Biochemist: The target is the copper homeostasis protein CutC from Paenibacillus, possibly just one domain of it, and the binder is a nanobody. Both chains are numbered sequentially from their first residue, so antibody numbering schemes don't apply.
Target sequence: MILEVIATCAEDAVVAEAHGADRLELVTAVTEGGLTPGIGLVRQVVKSVNIPVHVMVRPHSRSFLYSEADIRTMEEEARAIEDAGAAGIVFGALTADRRIDEAALARILAASGGMNVTFHRAFDELASLPQGLHTLLRRTPG
Starting nanobody: EVQLVESGGGVVQPGGSLRLSCVASRILFSESIMAWYRQTPGNQRDWLATIFSSGLAVYADSVKGRFTVSRDNAKNTVYLQMNSLRPEDTALYYCRDIIGDYWGQGTLVTVSS

This is the structural model for those sequences.
Amino acid sequence: MILEVIATCAEDAVVAEAHGADRLELVTAVTEGGLTPGIGLVRQVVKSVNIPVHVMVRPHSRSFLYSEADIRTMEEEARAIEDAGAAGIVFGALTADRRIDEAALARILAASGGMNVTFHRAFDELASLPQGLHTLLRRTPG
Amino acid sequence: EVQLVESGGGVVQPGGSLRLSCVASRILFSESIMAWYRQTPGNQRDWLATIFSSGLAVYADSVKGRFTVSRDNAKNTVYLQMNSLRPEDTALYYCRDIIGDYWGQGTLVTVSS
């Protein structure tokens, strides 16, 4: 079992590490459920702690249905996050059928260059709600 | 309960090949997204390759061209073919069900002369 702590600034990241966090989930805009933080913050947090930093890749909170432009933005963010020395990214994307968007995930994995990928906590909660025809709800990460 | 069981690890000389297998039980394997990782002591697990339900595969730059991931849905098995092995490929190799976030116990690969 690992202790993952959500952080939104470098100061909180340092405090979380000092108090025993095993990994960070770095986000901004927590009132929107967590969005991609600015690359300057990512760089500062990675420099400030020794534990793995996983960074949210989520361009907006309107839905998990992403346009082509959204995906291109997410690819650029994933490359920048990898270049900054982050250990991983947090991701979630759905098709209109409320299935995992495998095409989007493939593009993000290719752009991430070897970073670990974890699924968004809000994505898990959405996938566990009654979604009509989505019989795959029970396959969400626990 | 979900189980992922890796096998096929062993000792091989530099330049050699190995094929790893991971047998999955109690998951909807035909719709799963499966991946391979490796880990050296004191380091976090490194992603190597992912194979999607469609059979599409994506690779980390460090192994692209040397490693091939494949799946056999009839056998609930994902494979990692590793060619042109180098001493730096020595690691514990894990399979993972990405969506379910389940991991196997790992199989050890040692590349040494």
How does the starting design sit?

Structural biologist: Every structure and every outcome here is computed; nothing has been measured at the bench. In the model, CDR2 lies along a target helix: Phe52 packs against Glu102, Leu105 and Ala106, Thr50 touches Leu109, Val58 covers Ala106 and Ala110, and Ser53 hydrogen-bonds to Glu102. CDR3 reaches a neighbouring strand, where Arg96 hydrogen-bonds to target Asn116 and to the backbone of Val117, and Ile98 packs on Phe119. Ile99 meets target Ile100. From the framework, Tyr37 hydrogen-bonds to Asn116, Trp47 packs on Leu109 and Gly114, and Gln44 rests on Pro52. From CDR1, Ile33 also reaches Glu102.

Biochemist: Start in CDR3, with phenylalanine in place of Ile98. What does that mutation do?

Structural biologist: It ranks better by prediction, so it is carried forward. Ile98 packs only on target Phe119. Phe98 keeps that contact and adds Leu105, Leu109 and Val117, as the modelled pose shifts. A larger, aromatic side chain probably covers more of this greasy patch between helix and strand.

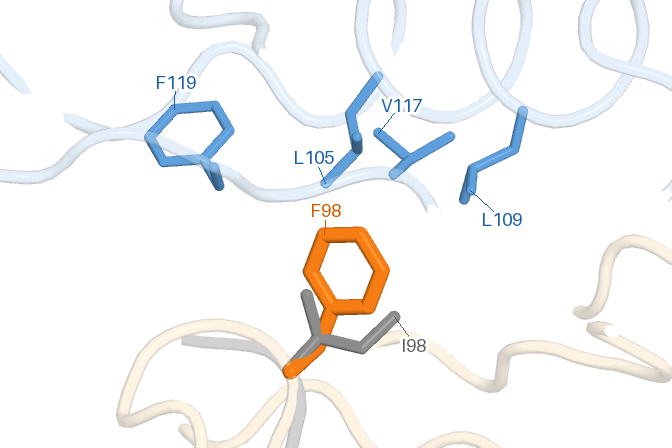
Phenylalanine in place of Ile98, with target residues Leu105, Leu109, Val117 and Phe119; the old side chain is gray, the new one orange and the target blue. These views use one predicted model apiece and draw its polar contacts as dashes; the text follows the consensus of the predictions, so the two can differ.

Biochemist: Next, CDR2: histidine in place of Phe52, the residue lying on Glu102, Leu105 and Ala106.

Structural biologist: Predicted affinity decreases sharply, and the mutation is dropped. The model no longer settles on a dependable placement for the nanobody, so His52's contacts can't be read. A likely reason is that histidine is more polar than phenylalanine, a poor match for Leu105 and Ala106.

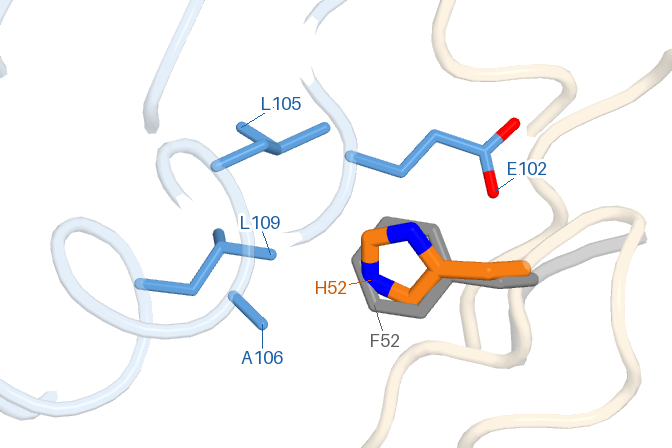
Histidine in place of Phe52, with target residues Glu102, Leu105, Ala106 and Leu109.

Biochemist: Same position, different chemistry: methionine in place of Phe52.

Structural biologist: The modelled interaction gets stronger, and Met52 joins the best design so far. It touches the same three target residues as Phe52 did. Nearby, Ile33 now packs on Leu105 as well, and the backbone of Ser53 hydrogen-bonds to Glu102. Perhaps a flexible, nonpolar chain fits this helix surface more easily than a rigid ring, leaving the neighbours better placed.

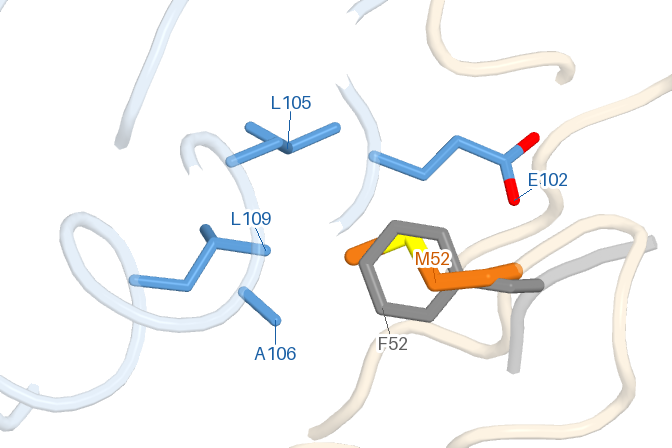
Methionine in place of Phe52, with target residues Glu102, Leu105, Ala106 and Leu109.

Biochemist: Now CDR1, with asparagine in place of Leu28. Does Leu28 touch the target at all?

Structural biologist: The predicted ranking stays about the same, so Leu28 is retained. Neither leucine nor asparagine makes a steady contact with the target, which fits a swap from greasy to polar having little effect.

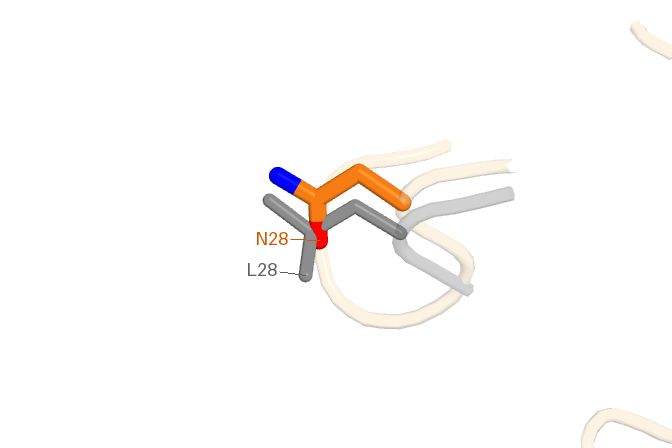
Asparagine in place of Leu28; no target residue is close enough to be drawn.

Biochemist: Two mutations together: alanine in place of Ser54, in CDR2 near Glu102, and methionine in place of Phe98, in CDR3.

Structural biologist: The pair is predicted to strengthen binding and becomes the best design so far. Position 54 only grazes Glu102 before and after. Met98 keeps Val117 but gives up Leu105, Leu109 and Phe119, and Ile99 also loses Phe119. In the shifted pose, Tyr37 hydrogen-bonds to Asn116 and packs on it, while Trp47 packs on Gly114. Those framework contacts may repay the losses, but the two mutations can't be credited separately.

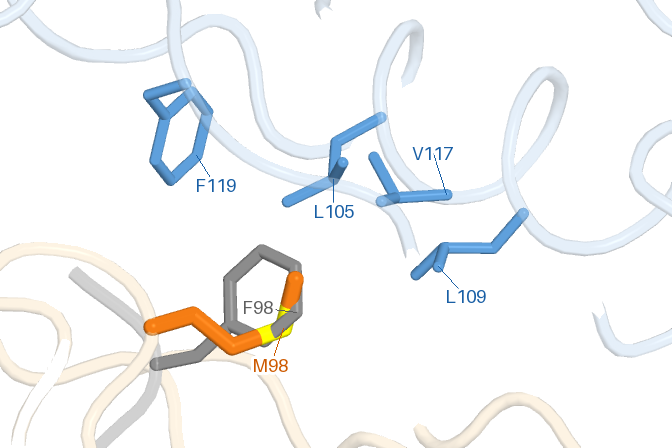
Methionine in place of Phe98, with target residues Leu105, Leu109, Val117 and Phe119.

Biochemist: Another pair: alanine in place of Ser32, a CDR1 residue without a steady contact, and serine in place of Ala54.

Structural biologist: Predicted affinity hardly moves, and the best design so far stands. Ser54 now hydrogen-bonds to Glu102 through both its side chain and its backbone, while Ala32 touches nothing steadily. The contacts don't explain why those extra bonds bring no gain; a cost elsewhere in the shifted pose is possible.

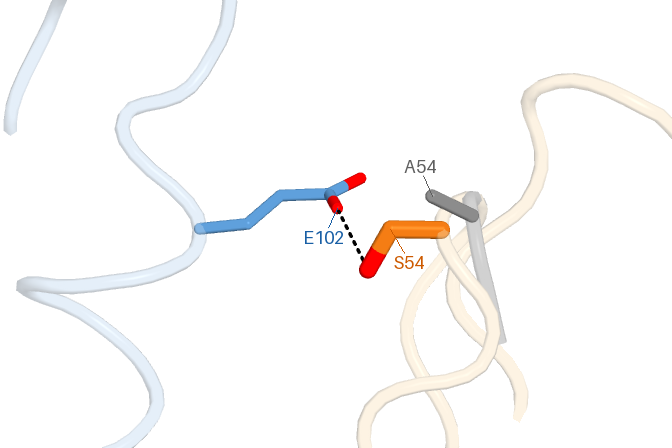
Serine in place of Ala54, with target residue Glu102.

Biochemist: Since the pose has changed since the first attempt, consider asparagine in place of Leu28 again.

Structural biologist: Once more there is no real change in the predicted ranking, and Leu28 remains. In this pose leucine grazes target His134, and asparagine loses even that. So slight a contact probably contributes little.

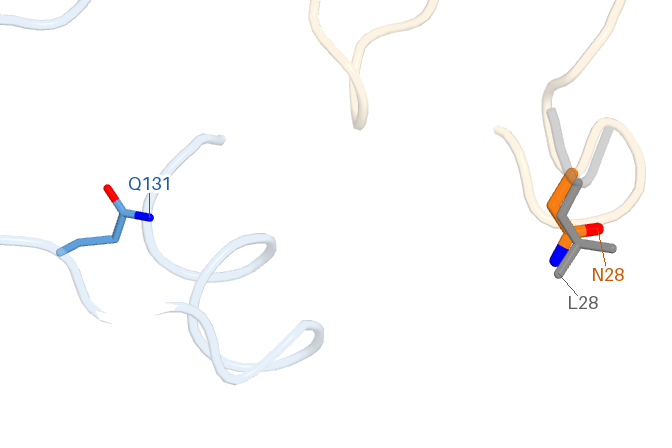
Asparagine in place of Leu28 in the later design, with target residue Gln131.

Biochemist: Two core positions change at once: leucine in place of Met52 and isoleucine in place of Met98. All four side chains are nonpolar, so is this a gentle change?

Structural biologist: Not in the model: the interface deteriorates badly, and both methionines stay. Leu52 holds on to Glu102 but loses Leu105 and Ala106. Ile98 gives up Val117 and merely brushes Phe119. Shape and reach seem to matter here as well as greasiness, though the pair doesn't show which mutation does more harm.

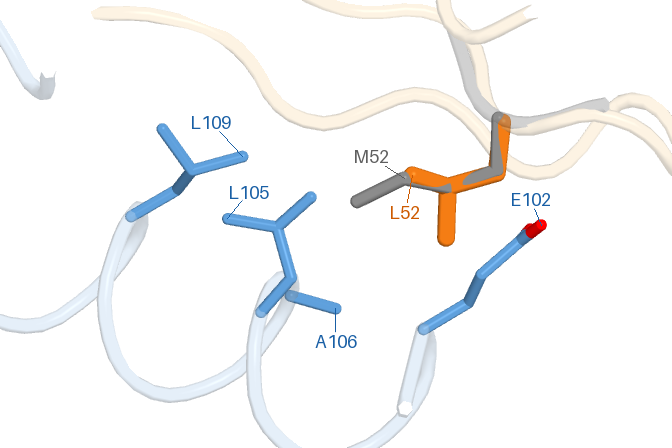
Leucine in place of Met52, with target residues Glu102, Leu105, Ala106 and Leu109.

Biochemist: Now a charge: serine in place of Glu31, a CDR1 residue in a salt bridge with target Arg99. It comes with serine in place of Gly100 in CDR3, which lies just within reach of His134 and Arg138.

Structural biologist: The design ranks about level with its parent in the predictions, so neither mutation is kept. Ser31 can't form the salt bridge and only skims Glu102 and His134; Ser100 has no steady contact. The salt bridge may add little overall, perhaps because it's exposed to water, but a pair can't settle that.

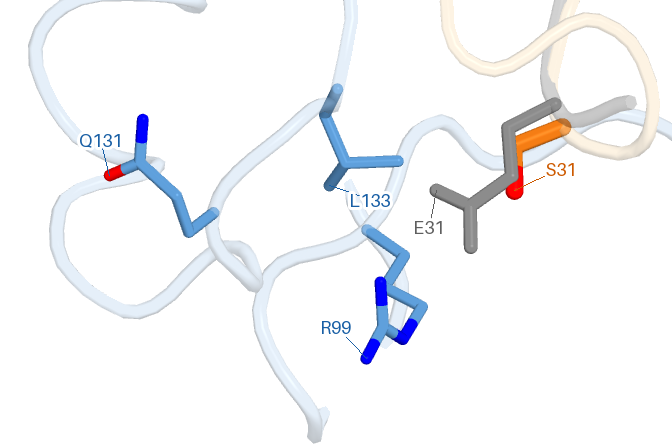
Serine in place of Glu31, with target residues Arg99, Gln131 and Leu133.

Biochemist: CDR3 again, with lysine in place of Gly100 and glutamate in place of Asp101. Asp101 packs on target Arg138, and glutamate keeps its negative charge.

Structural biologist: Binding is predicted to weaken, and the pair is rejected. Neither Lys100 nor Glu101 holds a steady contact, so the one with Arg138 is gone. Ile99 gains Phe119 as the pose shifts, without making up the difference. Lysine's positive charge may sit badly near Arg138, but the longer glutamate could equally be at fault.

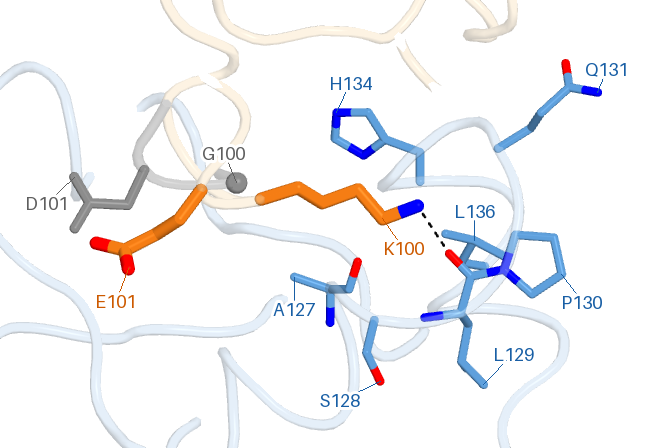
Lysine in place of Gly100 and glutamate in place of Asp101, with target residues Ala127, Ser128, Leu129, Pro130, Gln131, His134 and Leu136.

Biochemist: What about serine in place of Asp97? It sits in CDR3 beside Arg96 and Met98 but has no steady contact of its own.

Structural biologist: The predicted outcome is essentially unchanged, and Asp97 stays. Ser97 makes no steady contact either. The pose shifts and Met98 adds Phe119, yet the ranking doesn't follow. Losing a charge that touches nothing on the target plausibly costs little.

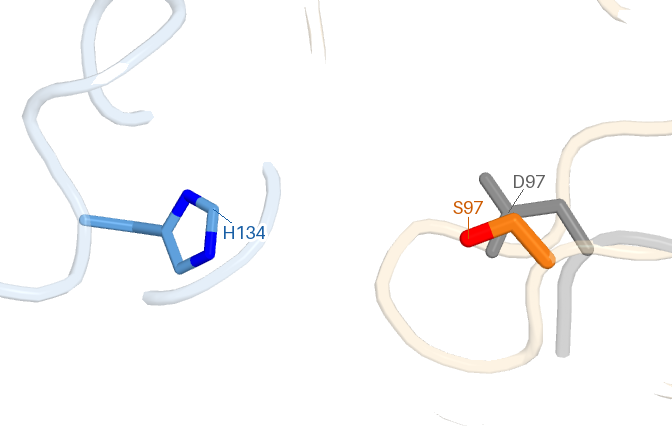
Serine in place of Asp97, with target residue His134.

Biochemist: In CDR2, take lysine in place of Thr50, which packs on target Leu109.

Structural biologist: This one ranks far worse in the predictions and goes no further. The model can't place the nanobody with any confidence, so there are no new contacts to interpret. A long, charged side chain is probably a poor neighbour for Leu109, where the small threonine fits.

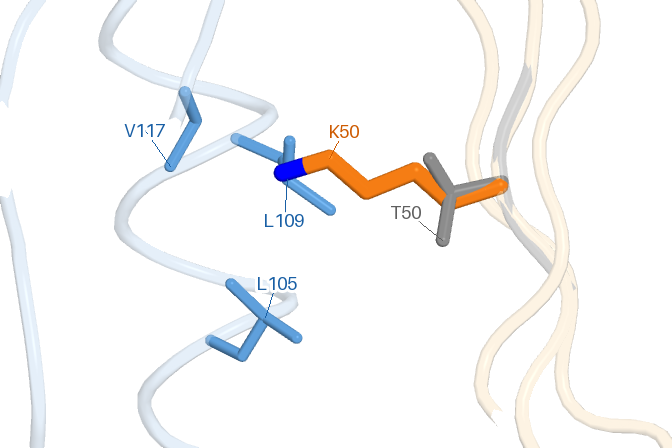
Lysine in place of Thr50, laid onto the earlier design's pose, with target residues Leu105, Leu109 and Val117.

Biochemist: Back to Asp101, this time alone: threonine in its place, removing the charge near Arg138.

Structural biologist: The modelled interaction gets weaker, and Asp101 is kept. Thr101 has no steady contact with Arg138. The pose also moves: Tyr37 loses its contacts with Asn116, and Arg96 loses its hydrogen bond there. Backbone hydrogen bonds from Arg45 to Asn116 and from Asp61 to Gly113 don't compensate. An uncharged threonine can't offer Arg138 the attraction aspartate can, which may be part of the cost.

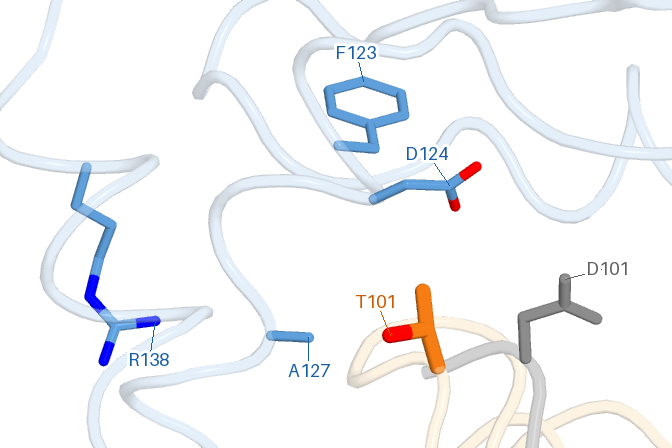
Threonine in place of Asp101, with target residues Phe123, Asp124, Ala127 and Arg138.

Biochemist: Next is glutamate in place of Ala57, a CDR2 residue with no steady contact.

Structural biologist: Predicted affinity is about the same, and Ala57 stays. Glu57 finds no steady partner either, so the added charge seems to have nothing on the target to act on.

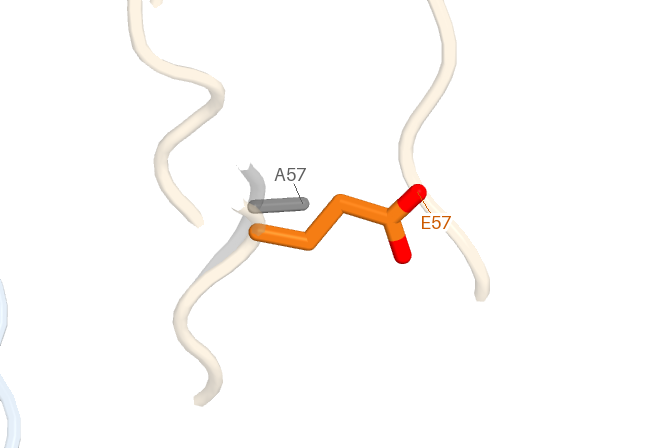
Glutamate in place of Ala57; no target residue is close enough to be drawn.

Biochemist: One more CDR3 pair: leucine in place of Asp97, and valine in place of Ile99, which packs on target Ile100 and His134.

Structural biologist: The pair ranks level with the best design so far, within the predictions, and isn't adopted. Leu97 touches nothing steadily. Val99 keeps Ile100 and exchanges His134 for Phe119 in a shifted pose. Both side chains at 99 are nonpolar, which may be why the trade comes out even.

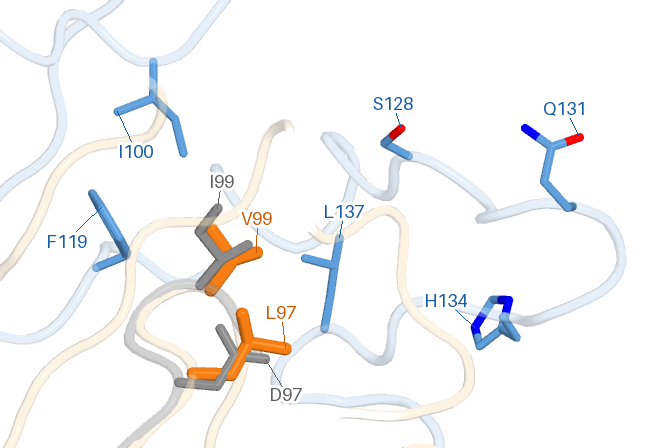
Valine in place of Ile99 and leucine in place of Asp97, with target residues Ile100, Phe119, Ser128, Gln131, His134 and Leu137.

Biochemist: So which design ends up best?

Structural biologist: The one with Met52, Ala54 and Met98, which is predicted to bind far better than the start.
Final nanobody: EVQLVESGGGVVQPGGSLRLSCVASRILFSESIMAWYRQTPGNQRDWLATIMSAGLAVYADSVKGRFTVSRDNAKNTVYLQMNSLRPEDTALYYCRDMIGDYWGQGTLVTVSS

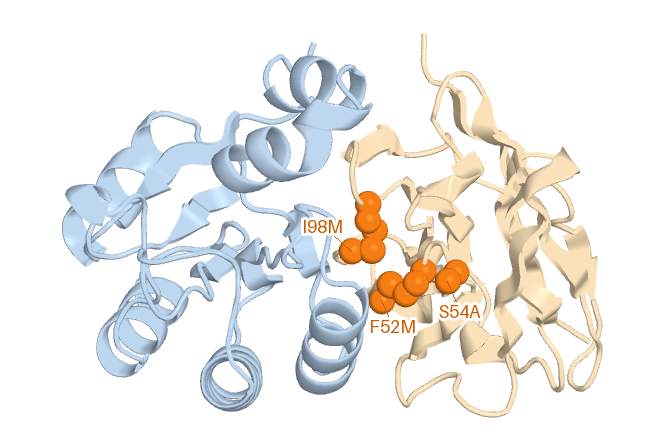
The whole final complex, target pale blue and binder pale orange, with the side chains that differ from the start as orange spheres.

Biochemist: What does this target want from a binder?

Structural biologist: The predictions favor a nonpolar centre with selective polar contacts around it. At 52, facing Glu102, Leu105 and Ala106, methionine beats phenylalanine, and histidine is to be avoided. At 98, near Val117, phenylalanine beats isoleucine; methionine does better still, but it arrived with Ala54. Leucine at 52 and isoleucine at 98 failed together, so each remains only suspect. At 50, against Leu109, keep threonine and avoid lysine. At 101, keep aspartate near Arg138: threonine alone weakens the prediction, as does glutamate alongside Lys100.

Biochemist: And the rest?

Structural biologist: Arg96 and Tyr37 at Asn116, Trp47 at Leu109, and Val58 along the helix all look useful in the model, but none was varied. Positions 28, 57 and 97 tolerate change, with little predicted benefit. A new hydrogen bond, as at Ser54, or a salt bridge, as at Glu31, doesn't guarantee a better ranking. Whether any of these designs really binds remains unknown.